A lone tryptophan, set in a β-strand, marked the binding site on this target, a PepSY domain-containing protein from Pseudomonas. The site also took in a neighboring strand and one face of a helix. The binder was a 64-residue minibinder. None of the designs was made or assayed, so all structures and binding effects here are predictions.

Target sequence: MIEVKDAVKVAKAAANDFLGQEMALNDLMLEEVELDPDNNTWAITLGFNVPNPNKLQRIGAALSGEIFSRKYKTFIIDAQTGEFRSMKIREI

Starting binder: MEFFVGDYRIVFSFDEDKKEASLTVYRKNGELVLLFRVFIKNLSKEQIEKVMEQLFEYVLEELQ

In silico complex, binder last:
């Protein structure tokens, strides 16, 4: 069984592969970890900031923190092999 | 349960009703830096301890 830090590395790579070309993944952080021994999987939830398309009309120091929204994605990693299995889409 | 490492306060908590453990890292000023939740459904005590140890090692590497 691979260690959690190896599963996180795989999840971060998958995030960049699947999401990084379509959006900037700002402040990519580990948020949740689940080990499912019955299915031999790590479920790694990463959080990241993305530009908010509906609120990008204003760019300035006073509003810069409001132009991003926090997204979360859960990545299913094989706990035996470390292979990325799937990404679960979490909407808000 | 809590530990202090450098300028960080690391808090471990366990909620048996939700089958959830968490490891939370604060700066000494109270700023939340990291939060990990570990779901312990069908995990042995030994597996929980191993996972929490691995998460603690991960946190130490990330804080450097």

In the starting model, the binder's fourth strand paired with the target through backbone hydrogen bonds from Arg37 and Phe39 to target Val33. On the binder's helix, Val51 rested against that tryptophan, Trp42, while Gln54, Leu55 and Tyr58 met the target's helix. Each mutant was made from, and compared with, the best design up to that point, called the baseline.

## Leu34Phe

Swapping Leu34 for phenylalanine in the binder's fourth strand left predicted affinity about the same. Both side chains lay against target Met29, so the ring found no new partner. Elsewhere, the backbone hydrogen bond between binder Phe39 and target Val33 was lost. The baseline stayed.

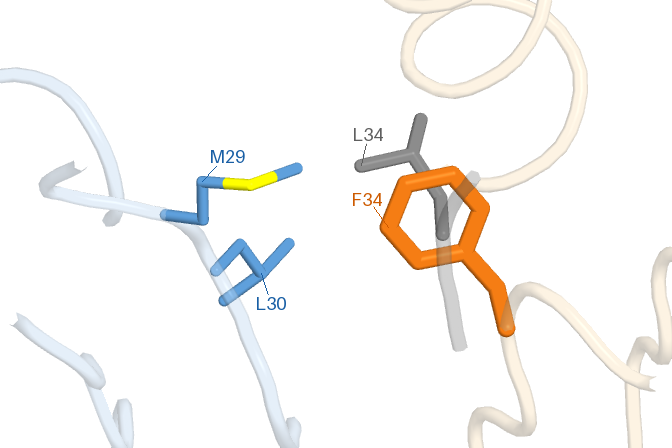
Leu34Phe beside target Met29 and Leu30, with the old side chain in gray, the new one in orange and target residues in blue. In every panel, a dashed line is a polar contact in that particular model; a bond that most other predictions lack is treated as absent in the text.

## Leu43Val

The calculation was indifferent to Leu43Val, in a binder loop. Leucine had reached target Leu35 and Pro37, whereas the shorter valine reached only Pro37. Binder Phe39 gained a backbone hydrogen bond with target Leu35, which may have offset the loss. Leucine was retained.

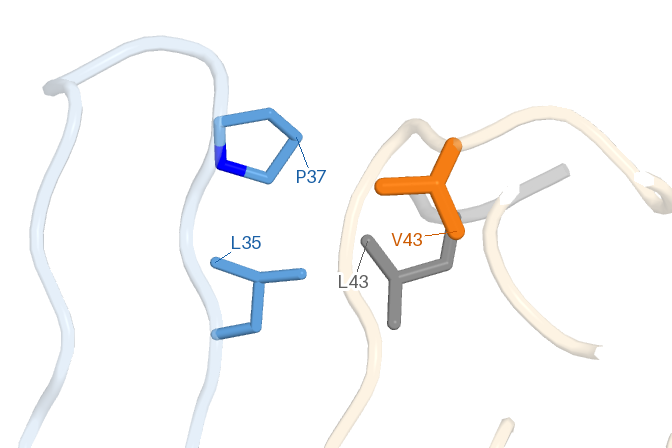
Leu43Val with target Leu35 and Pro37.

## Phe39Leu

With Phe39Leu in its fourth strand, the binder was about as likely to bind, by the model. Leucine still leaned on target Glu34, suggesting that this contact did not need a ring. The backbone bond to target Val33 disappeared, as did the contact between binder Leu43 and target Leu35. The swap was not kept.

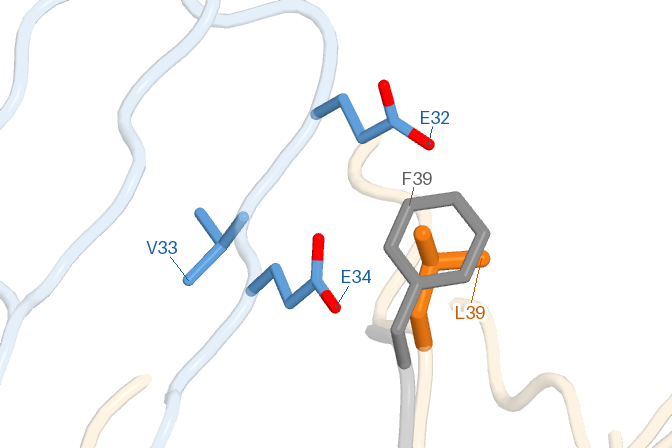
Phe39Leu alongside target Glu32, Val33 and Glu34.

## Tyr58Arg

Tyr58Arg, on the binder's helix, lowered predicted affinity. Tyrosine had nestled against target Lys5, Val8 and Leu30, but the arginine mutant could not be placed reliably. A positive charge probably suited neither the two hydrophobic side chains nor the lysine.

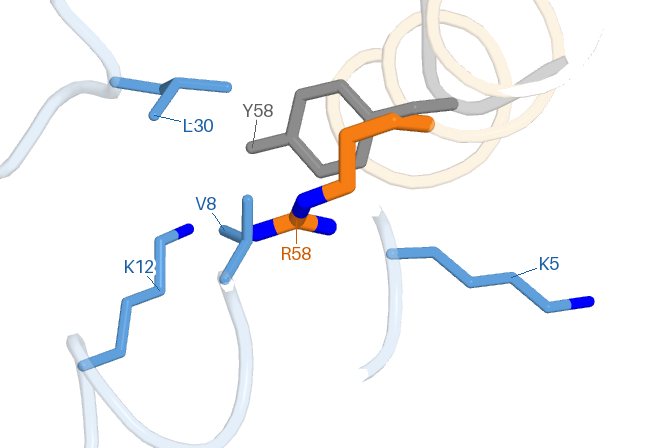
Tyr58Arg among target Lys5, Val8, Lys12 and Leu30.

## Glu62Pro

Near the end of the binder's helix, Glu62Pro was disfavored by the calculation. Glutamate had only grazed target Lys12, and the mutant's position was uncertain. Proline removed a charge complementary to that lysine and, lacking a backbone NH, may also have frayed the helix.

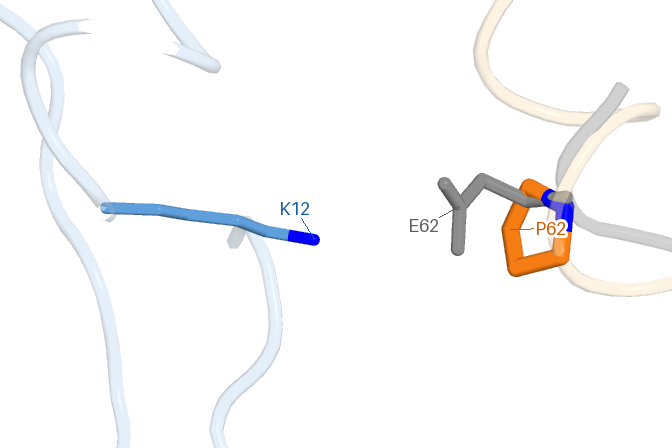
Glu62Pro near target Lys12.

## Tyr58Asp

When binder Tyr58 became aspartate, predicted affinity fell. No dependable arrangement replaced the ring's contacts with target Lys5, Val8 and Leu30. Since both charges had now been disfavored here, the likely common cause was loss of the tyrosine's broad packing surface.

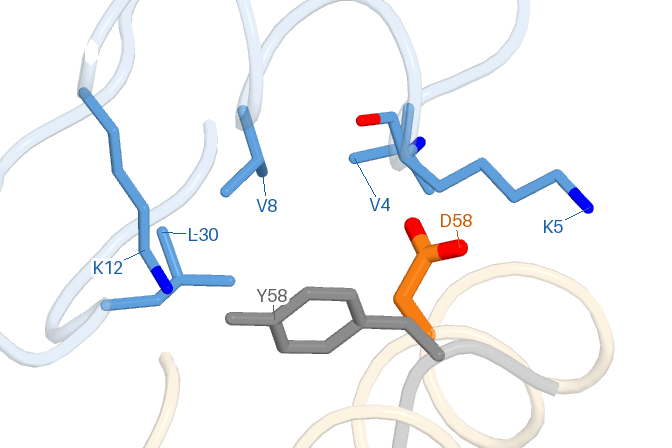
Tyr58Asp laid onto the baseline's pose, with target Val4, Lys5, Val8, Lys12 and Leu30.

## Val38Ile

Val38Ile, in the binder's fourth strand, had a neutral predicted effect. Valine had made only marginal contact with target Val33. The model did not settle on a placement for the mutant, so the role of the extra methyl group remained unclear. Valine stayed.

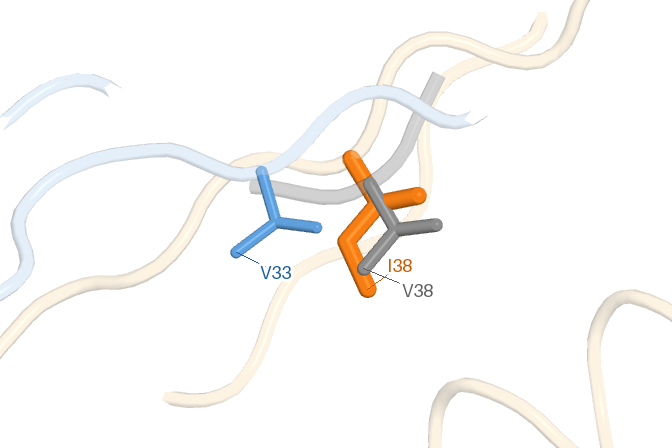
Val38Ile next to target Val33.

## Phe39Asp

Phe39Asp made the binder less likely to bind, by the model. Phenylalanine had rested on target Glu34 while its backbone bonded to target Val33; with aspartate, the docking was uncertain. Leucine had been tolerated here, so repulsion from target Glu32 and Glu34 was a more plausible cause than loss of the ring.

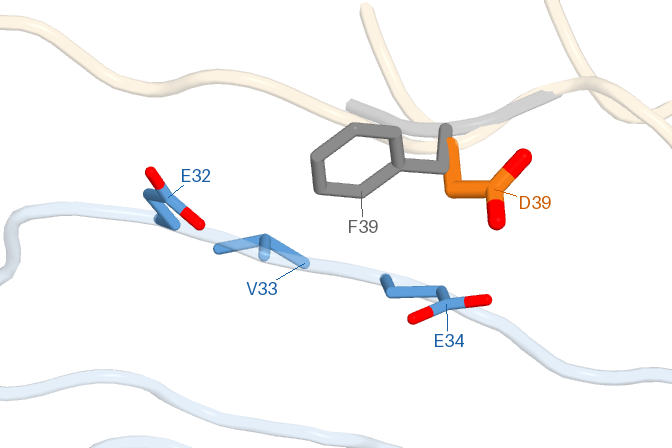
Phe39Asp superimposed on the baseline's pose, beside target Glu32, Val33 and Glu34.

## Glu62Lys

For Glu62Lys, a charge reversal on the binder's helix, the predicted effect was negative. The glutamate's light contact with target Lys12 gave way to an unresolved binding arrangement. Both swaps at this position removed an acid near that lysine, suggesting that the attraction mattered even without close packing.

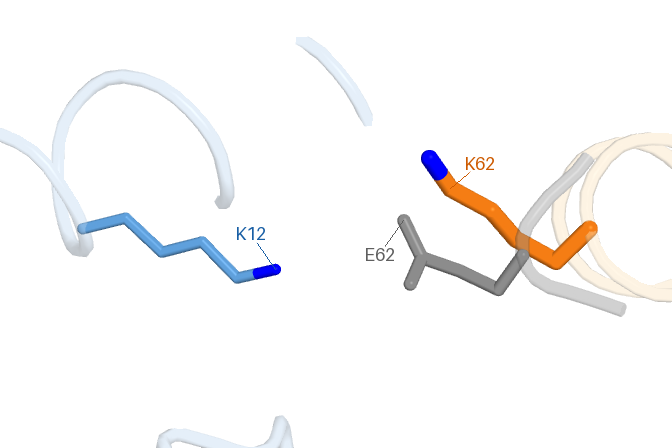
Glu62Lys laid onto the baseline's pose, with target Lys12.

## Phe36Met

Phe36Met, in the binder's fourth strand, raised predicted affinity and became the baseline. Methionine sat against target Leu30 just as phenylalanine had. Its flexible chain may have fitted more comfortably than a rigid ring, but the contacts alone did not explain the gain.

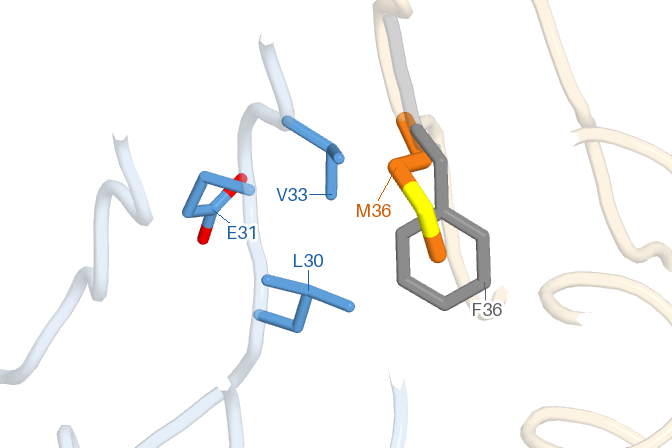
Phe36Met with target Leu30, Glu31 and Val33.

## Asn42Thr

The binder loop swap Asn42Thr gave lower predicted affinity. Asparagine had hydrogen-bonded to target Asp38 in the starting design, but in this baseline it merely brushed target Pro37. The threonine mutant had no trustworthy placement. Its branched side chain may have suited the loop's shape less well.

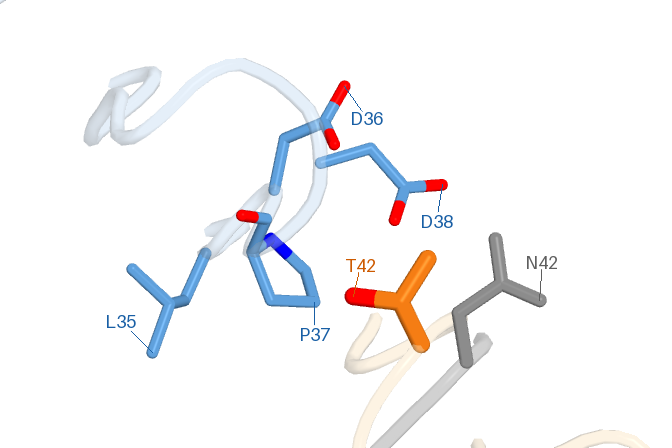
Asn42Thr overlaid on the baseline's pose, near target Leu35, Asp36, Pro37 and Asp38.

## Lys50Arg

Lys50Arg preserved a positive charge on the binder's helix and was disfavored by the calculation. Lysine had no consistent contact with the target, and the mutant could not be positioned with confidence. The contacts offered no explanation.

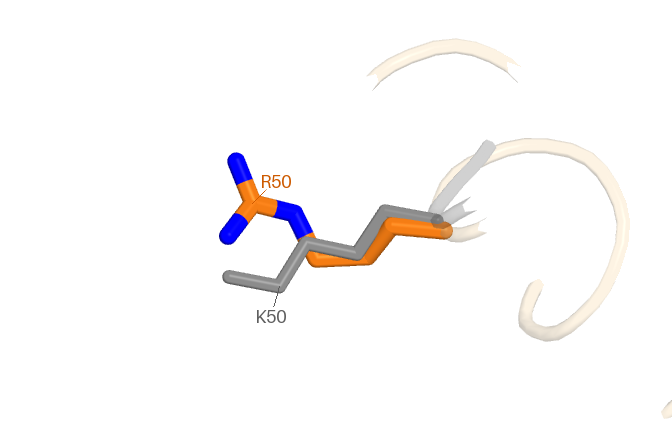
Lys50Arg, with no target residue close enough to draw.

## Asn42Glu

With Asn42Glu in the binder's loop, predicted affinity fell. Asparagine's slight contact with target Pro37 was replaced by no clear binding geometry. Repulsion from target Asp38 was possible, although the result with uncharged threonine suggested that the loop preferred asparagine itself.

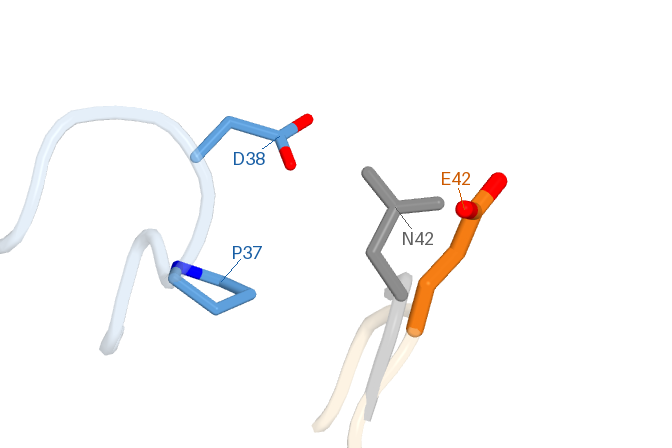
Asn42Glu beside target Pro37 and Asp38.

## Leu35His

Leu35His, in the fourth strand, made the binder more likely to bind, by the model. Leucine had skimmed target Glu31, and histidine lightly touched both Glu31 and Leu30. Farther along, binder Arg37 began to pack against target Glu32. The benefit may have been indirect, or a polar ring may have better suited this acidic stretch. The swap joined Met36 in the baseline.

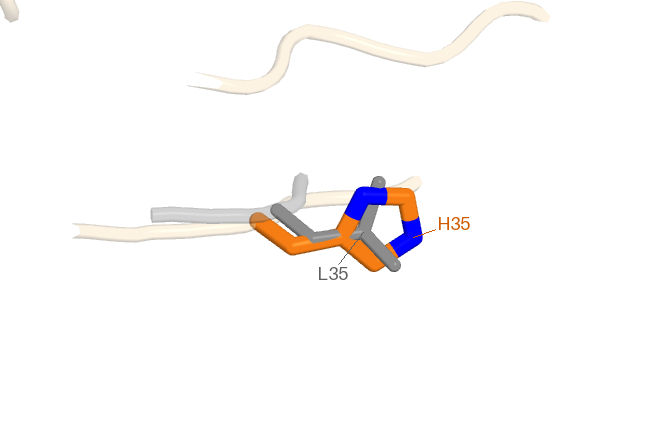
Leu35His, with no target residue near enough to be shown.

## Gln47Leu

On the binder's helix, Gln47Leu had a negative predicted effect. Glutamine had scarcely reached target Pro37, while leucine packed against both Pro37 and target Leu35. The added contact did not account for the result, a reminder that more hydrophobic packing need not mean higher predicted affinity.

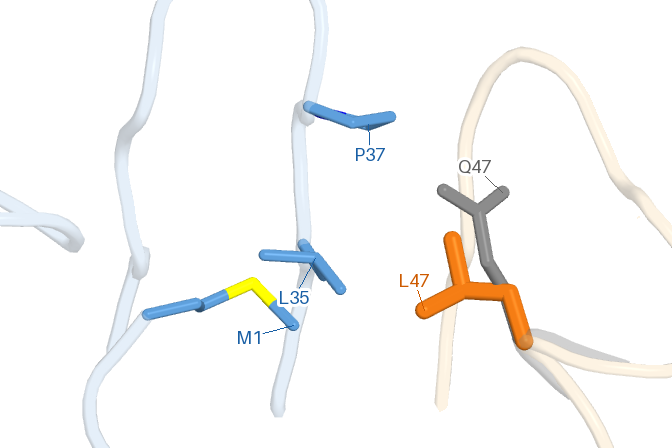
Gln47Leu with target Met1, Leu35 and Pro37.

## Val33Ile

After the binder's own Val33, in the fourth strand, was swapped for isoleucine, predicted affinity held roughly steady. Each side chain only grazed target Met29, so the added bulk apparently found little to do. The baseline was unchanged.

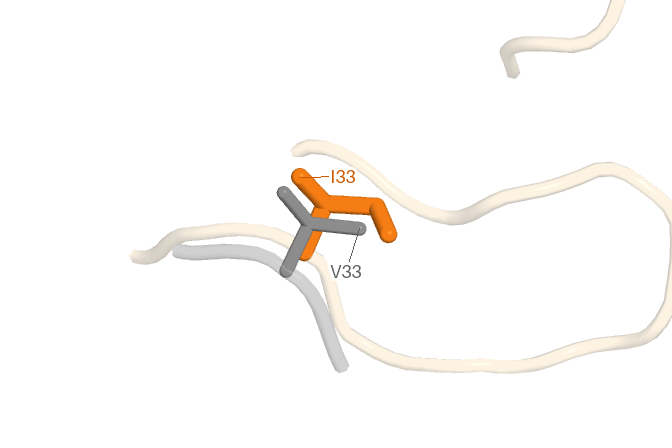
Val33Ile on the binder, with no target residue within drawing range.

## Leu34Gln

Leu34Gln, in the binder's fourth strand, was favored by the calculation. In this baseline, leucine had only a glancing contact with target Met29. Glutamine packed against Met29 and also hydrogen-bonded to the backbone of target Leu30, although binder Leu55 lost its contact with target Val4. Neither the leucine nor the phenylalanine side chain could form that bond, making it a plausible source of the gain. The swap was carried forward.

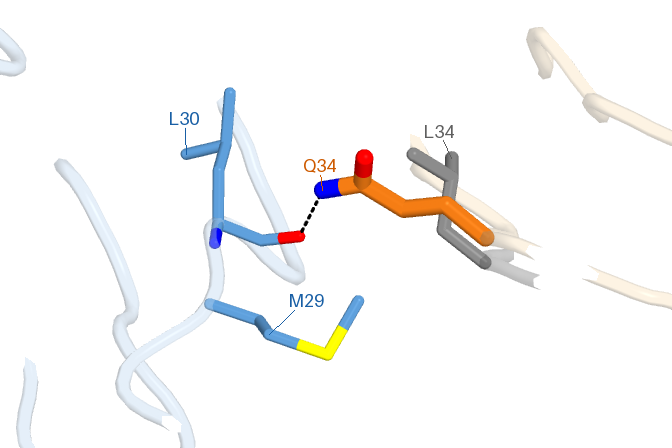
Leu34Gln beside target Met29 and Leu30.

## Phe39Asn

Phe39Asn left the binder's predicted affinity essentially unchanged and was not adopted. Asparagine kept the backbone bond to target Val33 and the contact with target Glu34, giving up only the ring's contact with Glu32. Since it resembled aspartate in size but carried no charge, the result supported repulsion as the earlier problem, though the baselines differed.

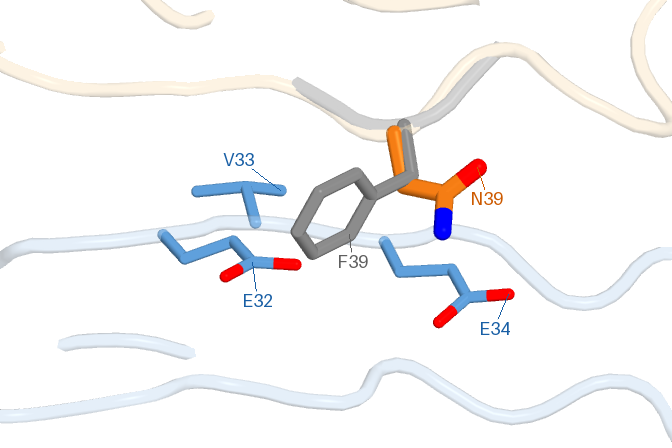
Phe39Asn alongside target Glu32, Val33 and Glu34.

## The design and its target

The best design combined Phe36Met, Leu35His and Leu34Gln. Its predicted affinity was far higher than that of the starting binder, and its interface was modelled with confidence.

Final binder: MEFFVGDYRIVFSFDEDKKEASLTVYRKNGELVQHMRVFIKNLSKEQIEKVMEQLFEYVLEELQ

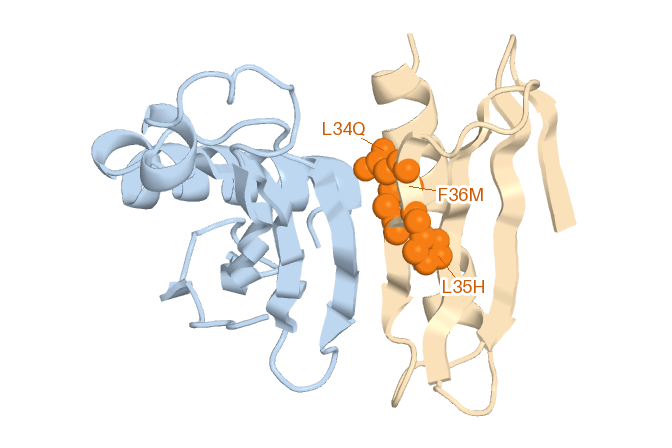
The whole final complex, with the target in pale blue, the binder in pale orange and the side chains that differ from the start as orange spheres.

The predictions favored a binder strand paired with the target's strand, through backbone bonds from Arg37 to target Glu31 and Val33, and from Phe39 to Val33. All three retained swaps lay on this strand. It did best with a hydrogen-bonding glutamine at 34, histidine at 35 and a flexible, hydrophobic methionine at 36 against target Leu30. Binder Arg37 added a salt bridge to target Glu32, and position 39 accepted each uncharged side chain tried.

On the binder's helix, the calculation preferred an aromatic Tyr58 against target Lys5, Val8 and Leu30, and an acidic Glu62, which formed a salt bridge with target Lys12 in the final model. Binder Glu61 paired with target Lys5, Gln54 bonded to the backbone of target Val4, and Val51 covered target Leu35 and Trp42, though these three were never varied. Like charges remained close in two places: binder Arg37 near target Arg90, and binder Glu57 near target Glu3.

The predictions argued against giving the binder aspartate at 39, a charge at 58, or proline or lysine at 62. They also favored leaving binder Asn42, Gln47 and Lys50 as they were, despite how little those residues touched the target.